# Editing an antibody Fv against pol4

Our target is the DNA polymerase type-X family protein pol4, from Schizosaccharomyces pombe.

Target sequence: MKILASSTNYVLHNRLSNSQYEDARSKIVNFGGEFTNDAAKADYIFVNYSQINRVRRELRTIGTPLETCVSCKLIVKIDWLNEPKESLTPGNPYVIWH

Starting Fv, numbered sequentially along each chain: VH: QVQLQQWGAGLLKPSETLSLTCAVYGGSFSDYYWSWIRQPPGKGLEWIGEIDHSGNTNYNPSLKSRVTISVETSKNQFSLKLSSVTAADTAVYYCARLDYTWDYFDYWGRGTLVTVSS VL: DIEMTQSPDSLAVSLGERATINCRSSQSVLYSSDNKNYLAWYQQNPGQPPKLLIYWASTRESGVPDRFSGSGSGTDFTLTISSLQAEDVAVYYCQQYYSTPLTFGQGTKVEIK

A model of the two together, with the target as the first chain:
């Protein structure tokens, strides 16, 4: 069973180069996840931020405030995609919001 | 007490690249986000973008195609390059520190006037 | 983008009198999740860099005199200098930090009448 099986995933572009963004997208697919361009539809949102307040700022910027992302289960630091040893659960060290 | 010192060339010709550097003294470089902000003569302030100590950037979309902000963490320095300048890029350019948590600016450099000749 | 509009562009106030500066945002900067107004005020004295005065619309930065106060909510905000001093001659800017790009008002120049 792939570690992102049955998940819909969004990557916040902010603080990523185009190559970093595409690398993250490829890793999500390789791990069995579906990619979405609509944060409001995602189960997981991957971010290059350590602070939830700045993620909230950027979600407001793109018109999908966190409160409207009804499907979102976790906001996760993008570095998890480099070392996905543990399943994404609220207790995972890379999770900054659940 | 945190101090931001900035320098760079103040007179450019159209199509040249603006290049400014900001050095940070008296505080943690790695704990904060750093920004460039500009002010055309007699006009309001415009946020250009931000960078962290790892080199991760976030730019104002209006300038994104021409802006590069870089960091030299070992020197506690960050820099601005703005390519293909025109007279519209004439402004005082400031470096500034974002608050540890929120997106207002608690320390500013003195500013550098950059004039692009017509 | 959230546009920030200040009024007036300039004002002249006698020493010891009240100065009032208004700032309007094109969208609310009040975030319902934490009920805070994401608005700051800055002072820029002649020949000096800008200096943070107020954040969260009404919270005074450390070292800022009591004569500076901020008020308002949502889209309409006010900076008040209750008794203008000579050192208060400056341009004042509001700034929203609700969303990016971070945006500033065009500034209000305060002079002594």
């Amino acid at each position: 069973m792939k570690i992102l099986a049955s998940s819909t995933n969004y990557v916040l572009h902010n603080r990523l180069s185009n190559s970093q963004y595409e690398d993250a997208r490829s890793k999500i697919v390789n791990f069995g996840g579906e990619f979405t361009n609509d944060a409001a539809k995602a189960d997981y949102i991957f971010v290059n931020y350590s602070q939830i307040n700045r993620v909230r700022r950027e979600l407001r910027t793109i018109g999908t405030p966190l409160e409207t992302c009804v499907s979102c289960k976790l906001i996760v630091k993008i570095d998890w995609l480099n070392e996905p040893k543990e399943s994404l659960t609220p207790g995972n060290p890379y999770v900054i919001w659940h | 007490q945190v101090q931001l010192q900035q320098w760079g060339a103040g007179l450019l010709k159209p199509s040249e690249t603006l290049s400014l550097t900001c050095a940070v003294y008296g505080g943690s470089f790695s704990d904060y986000y750093w920004s460039w902000i500009r002010q055309p003569p007699g006009k309001g302030l415009e946020w250009i973008g931000e960078i962290d100590h790892s080199g991760n950037t976030n730019y104002n979309p209006s300038l994104k195609s021409r802006v590069t902000i870089s960091v030299e963490t070992s020197k506690n320095q960050f820099s601005l390059k703005l390519s293909s300048v025109t007279a519209a890029d004439t402004a005082v350019y400031y470096c500034a520190r974002l608050d540890y948590t929120w997106d207002y600016f608690d320390y500013w450099g003195r500013g550098t006037l950059v004039t692009v000749s017509s | 983008d959230i546009e920030m509009t200040q009024s007036p562009d300039s004002l002249a106030v006698s020493l010891g009198e009240r100065a009032t500066i208004n700032c309007r945002s094109s969208q609310s900067v009040l975030y319902s999740s934490d009920n805070k107004n994401y608005l700051a005020w800055y002072q820029q004295n002649p020949g000096q860099p800008p200096k943070l005065l107020i954040y969260w619309a009404s919270t005074r930065e450390s070292g800022v005199p009591d004569r500076f106060s901020g008020s308002g909510s949502g889209t309409d905000f006010t900076l008040t200098i209750s008794s203008l001093q000579a050192e208060d001659v400056a341009v004042y800017y509001c700034q929203q930090y609700y969303s990016t790009p971070l945006t500033f008002g065009q500034g209000t120049k305060v002079e002594i009448k």

Every structure and binding effect here is a computational prediction, with no experimental measurement behind it.

## Trial 1: VH T101->E

We begin with VH T101->E, in CDR-H3, which is predicted to weaken binding. The threonine makes a backbone hydrogen bond with target N53. The glutamate hydrogen-bonds to that same residue and rests against it, while VL Y38 gains contact with target R60. These contacts don't explain the loss. The starting design remains our baseline, the design on which the next edits are made.

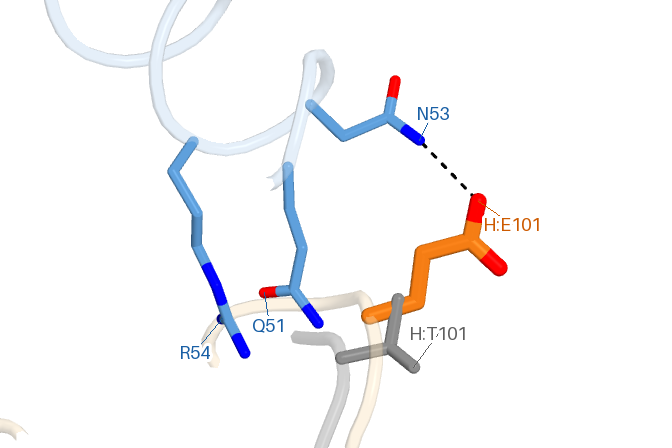
VH T101->E is shown near target Q51, N53 and R54, with the old side chain gray, the new one orange and target residues blue. In every panel, a dashed line is a polar contact in that particular model; the description keeps to bonds found in a majority of the models.

## Trial 2: VH D31->N and VH N56->G

With VH D31->N and VH N56->G, the modelled interface improves. VH position 31, in CDR-H1, has no stable target contact before or after. In CDR-H2, VH N56 lies against target R15 and hydrogen-bonds to target N48, whereas glycine makes a backbone hydrogen bond with that arginine.

Perhaps removing the side chain lets the loop settle against target R15, though we can't separate the two edits. Both enter the baseline.

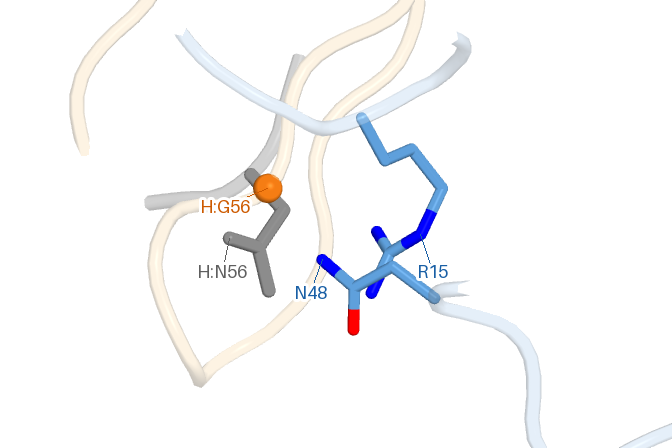
VH N56->G appears beside target R15 and N48.

## Trial 3: VL S99->T and VL L102->Q

In CDR-L3, VL S99->T and VL L102->Q leave predicted binding about the same. The serine touches target T61, and threonine, with its extra methyl group, also reaches target R60. The glutamine grazes target R57, where leucine has no lasting contact.

Nearby, VL T100 trades its packing against target R57 and E58 for a hydrogen bond to that arginine. VH T101 gains a backbone hydrogen bond with target R54, and VH E50 no longer sits close to the like-charged target E58. These shifts may cancel out. We keep the baseline.

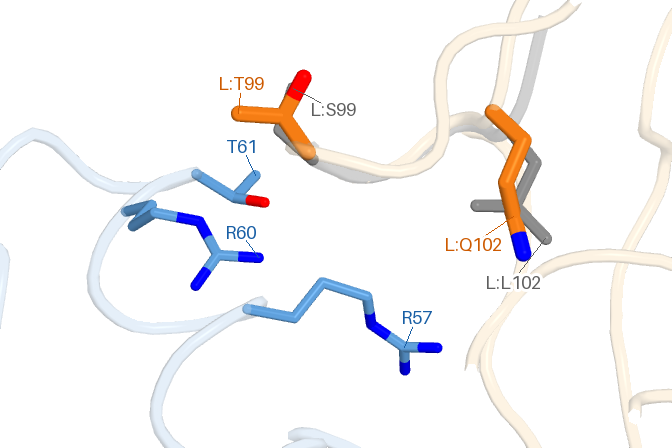
VL S99->T and VL L102->Q are drawn with target R57, R60 and T61.

## Trial 4: VL K36->R and VL S99->T

Pairing VL K36->R with VL S99->T is predicted to be harmless, but no help. Neither lysine nor arginine at this CDR-L1 position holds on to the target. The threonine again spans target R60 and T61, and VH T101 gains a backbone hydrogen bond with target N53. Neither edit is carried forward.

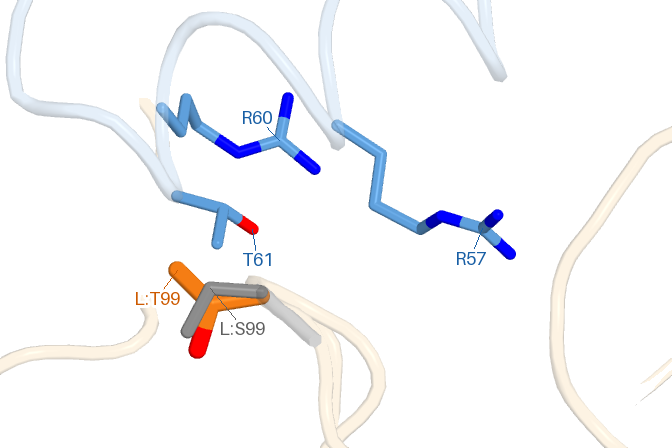
VL S99->T is shown alongside target R57, R60 and T61.

## Trial 5: VL S33->P and VL S99->T

VL S33->P with VL S99->T gives a roughly equal predicted binder. Proline restricts the backbone and lacks serine's hydroxyl, yet it leans on target E67 as the serine does, so CDR-L1 seems to accommodate the ring. VL T99 adds its familiar contact with target R60. The baseline stands.

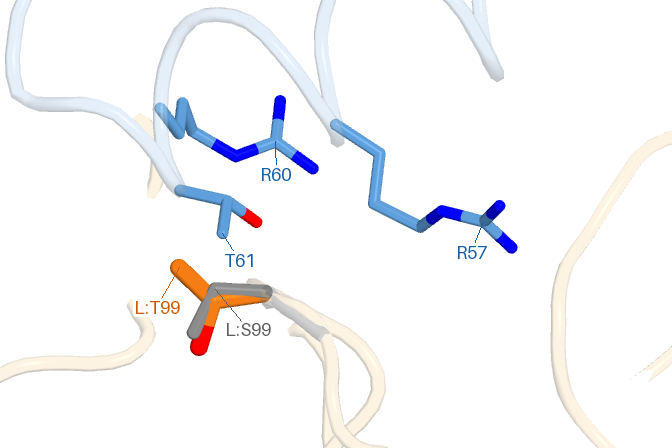
Target R57, R60 and T61 accompany this view of VL S99->T.

## Trial 6: VH N31->D, VH S35->T and VH G56->S

Now take VH N31->D, VH S35->T and VH G56->S: the modelled interface deteriorates sharply. The restored aspartate only brushes target Q51, and VH position 35 has no stable target contact either way. VH S56 replaces glycine's backbone hydrogen bond to target R15 with the original asparagine's pattern, lying against the arginine and bonding to target N48.

That arrangement may suit these target loops less well. But the aspartate returns at the same time, and the threonine could disturb the antibody itself, so no single edit takes the blame. We discard all three.

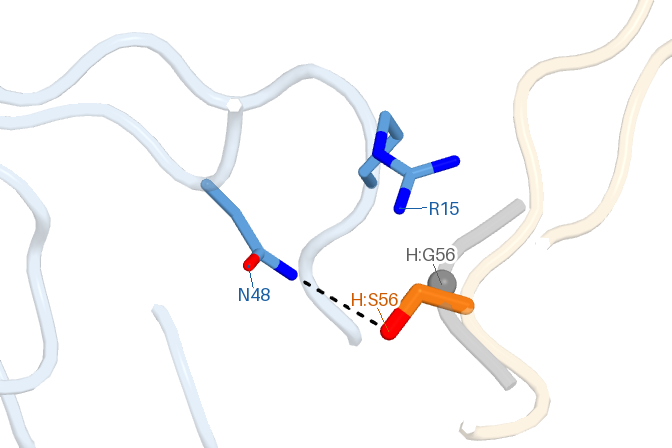
VH G56->S is pictured with target R15 and N48.

## Trial 7: VH D52->E, VH G56->A and VL S99->T

Predicted binding hardly moves with VH D52->E, VH G56->A and VL S99->T. Glutamate, though longer than aspartate, preserves the packing and salt bridge with target R15. Alanine keeps glycine's backbone hydrogen bond to that arginine and also nestles against it. VL T99 again reaches target R60, and the close approach of VH E50 to target E58 disappears. The chemistry looks reasonable, but the baseline stays as it is.

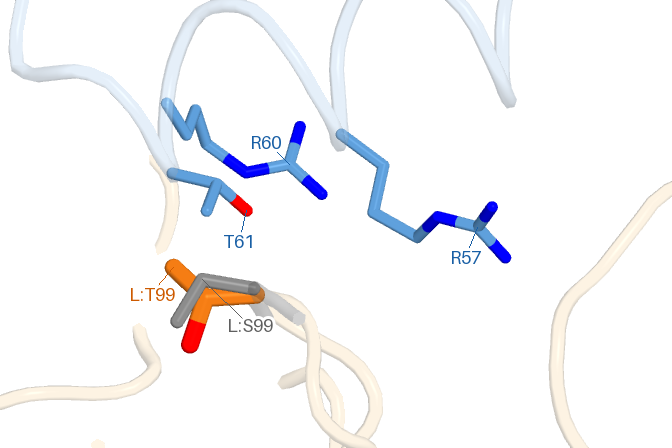
This close-up shows VL S99->T with target R57, R60 and T61.

## Trial 8: VH N58->Q and VL S99->T

Together, VH N58->Q and VL S99->T are predicted to strengthen binding slightly. In CDR-H2, the asparagine hydrogen-bonds to target N14 and E58 and rests against the former. Glutamine, one methylene longer, keeps the bond to target E58 and exchanges target N14 for Y49. The threonine adds contact with target R60, and VH E50 again loses its proximity to target E58.

Those last two changes have appeared before without a gain, so glutamine's reach may contribute, but it isn't tested alone. Both edits join the baseline.

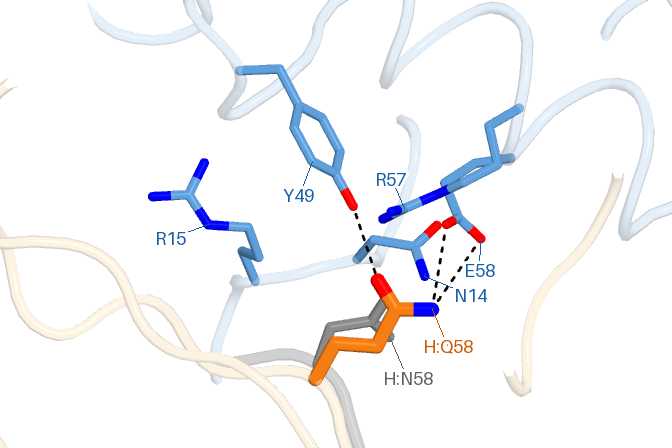
VH N58->Q is shown among target N14, R15, Y49, R57 and E58.

## Trial 9: VH S54->A, VH G56->A and VH Q58->N

Three CDR-H2 edits, VH S54->A, VH G56->A and VH Q58->N, are predicted to be harmless overall. VH position 54 loses its faint contact with target R15, while VH position 56 goes from skimming that arginine in this baseline to packing against it with a backbone hydrogen bond. The asparagine switches back from target Y49 to N14, and VH T101 gains a backbone hydrogen bond with target N53. Small gains may be masking small losses. We adopt none of these edits.

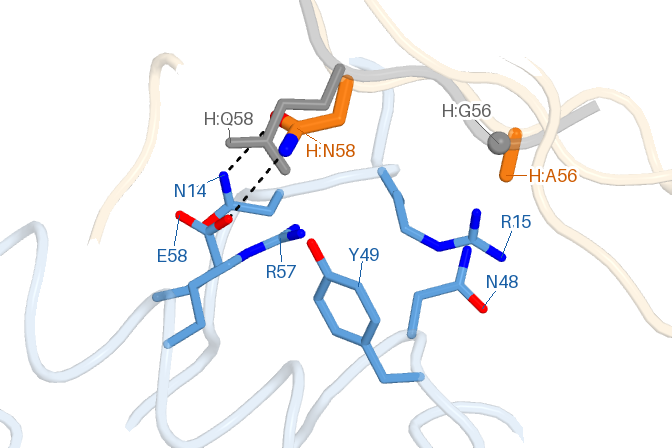
VH Q58->N and VH G56->A appear with target N14, R15, N48, Y49, R57 and E58.

## Trial 10: VH S30->T and VH Q58->N

After VH S30->T and VH Q58->N, the modelled interface is about as good as before. VH position 30, in CDR-H1, makes no persistent target contact with either residue. Asparagine again bonds to target N14 in place of Y49 while keeping E58, and VH T101 picks up its backbone bond with target N53. Any advantage of glutamine therefore looks small or dependent on context. The baseline is unchanged.

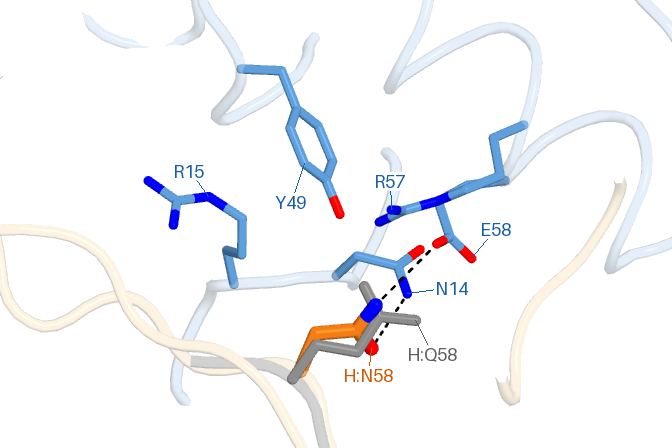
VH Q58->N is drawn near target N14, R15, Y49, R57 and E58.

## Trial 11: VH S54->T

On its own, VH S54->T is predicted to be neutral. Serine only grazes target R15, whereas threonine hydrogen-bonds to it, as VH Y33 now does too. Across the interface, VL S33 loses its hydrogen bond and packing with target E67, and VL S32 gains a bond to that glutamate. With no net benefit, we stay with the baseline.

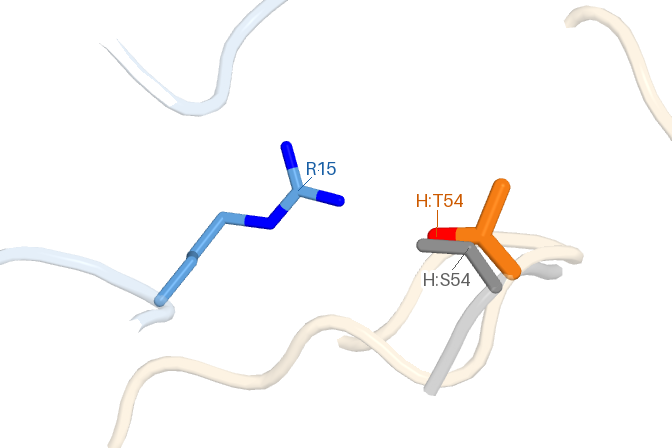
VH S54->T is shown next to target R15.

## Trial 12: VL S32->T

VL S32->T makes neither a better nor a poorer predicted binder. Neither side chain at this CDR-L1 position engages the target consistently, which may be why an added methyl group matters so little. Elsewhere, VH T101 gains a backbone hydrogen bond with target R54. We leave this edit behind.

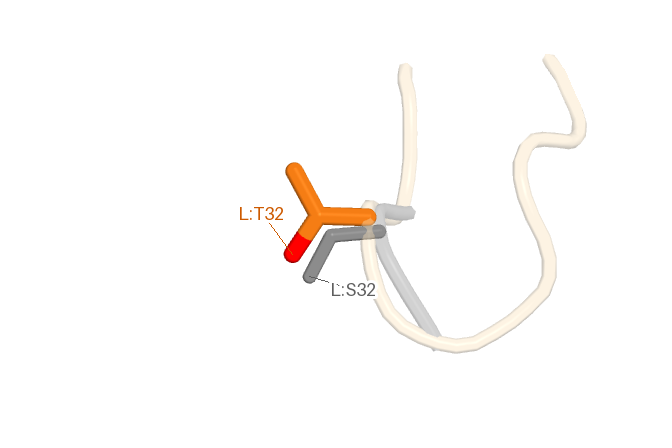
VL S32->T is shown with no target residue near enough to draw.

## Trial 13: VH S54->T and VH G56->A

Combining VH S54->T with VH G56->A yields a slightly better predicted binder. Both old residues only brush target R15. Alanine now lies against it and makes a backbone hydrogen bond, while the threonine this time has no stable target contact.

A methyl group may be just enough to support the arginine without crowding it. Still, alanine brings no gain in its earlier combinations, nor threonine alone, so we credit the pair and carry both forward.

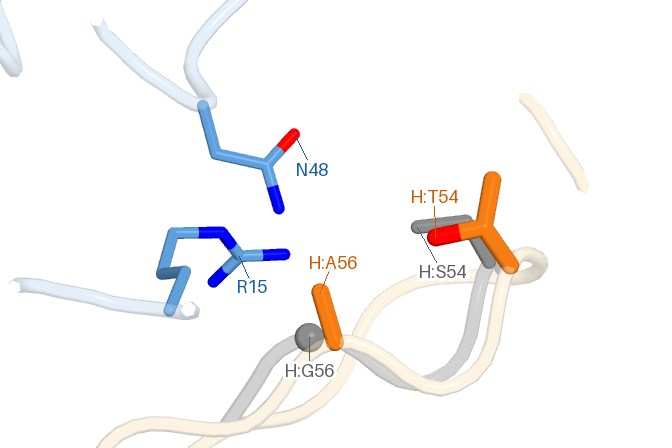
VH G56->A and VH S54->T are pictured with target R15 and N48.

## Trial 14: VH A56->E, VH T57->D and VL Y98->E

VH A56->E, VH T57->D and VL Y98->E are predicted to be very harmful. In the baseline, VH A56 and VL Y98 provide packing and backbone hydrogen bonds to target R15 and R60 respectively, and VH T57 lightly touches target R15. The edited Fv can't be placed reliably on the target, so its contacts are unknown.

Acids might seem natural partners for arginines, but these may sacrifice close packing and concentrate negative charge near VH E50 and D52. We retain the baseline.

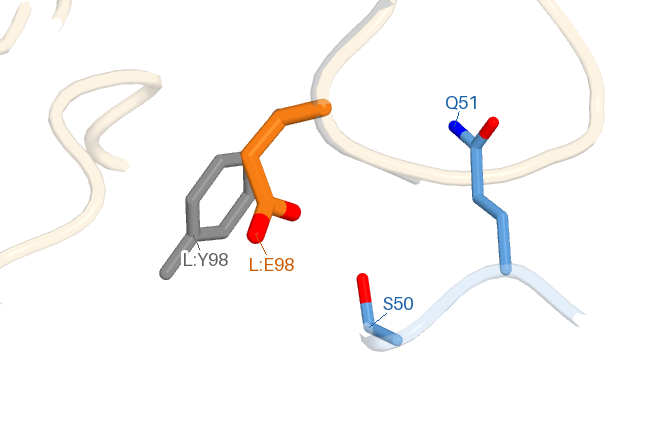
VL Y98->E is shown with target S50 and Q51, the old binder superimposed on the new pose.

## The resulting design

The best design comes from trial 13 and is a far better predicted binder than the start, with a confidently modelled interface. Its net edits are VH D31->N, VH S54->T, VH N56->A, VH N58->Q and VL S99->T.

Final sequence: VH: QVQLQQWGAGLLKPSETLSLTCAVYGGSFSNYYWSWIRQPPGKGLEWIGEIDHTGATQYNPSLKSRVTISVETSKNQFSLKLSSVTAADTAVYYCARLDYTWDYFDYWGRGTLVTVSS VL: DIEMTQSPDSLAVSLGERATINCRSSQSVLYSSDNKNYLAWYQQNPGQPPKLLIYWASTRESGVPDRFSGSGSGTDFTLTISSLQAEDVAVYYCQQYYTTPLTFGQGTKVEIK

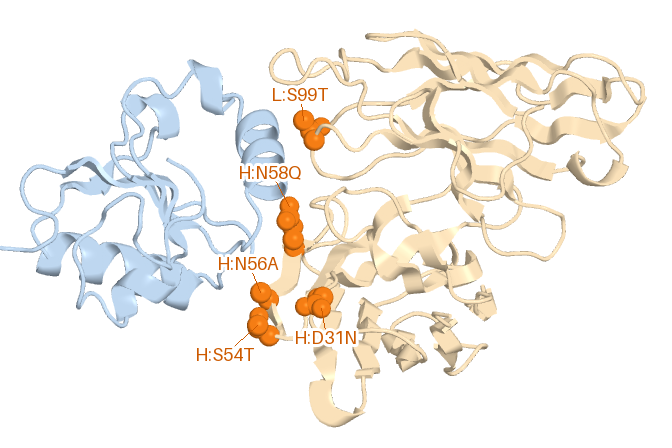
The whole final complex shows the target in pale blue and the binder in pale orange, with side chains that differ from the start as orange spheres.

So what does pol4 want from a binder? The predictions favor well-placed acids and aromatic rings around its arginines. VH E50 and D52 form salt bridges with target R15, VH E50 also with target R57, and VH D103 with target R54 and R57. VH Y33 lies against target R15, Y49 and R54, while VL Y31 and Y98 meet target R60. Hydrogen bonds complete the surface: backbone bonds from CDR-H3 to target R54, and bonds from VL Y31 and S33 to target E67 and from VL T100 to target E58 and T61. Most of these positions are never edited, so their importance is inferred from contacts.

Among the edited sites, the predictions favor alanine or glycine at VH 56, an amide that reaches target E58 at VH 58, and perhaps threonine at VL 99. They tolerate either acid at VH 52 and proline at VL 33. They argue against glutamate at VH 101, against combining VH D31, T35 and S56, and against adding acids together at VH 56, VH 57 and VL 98.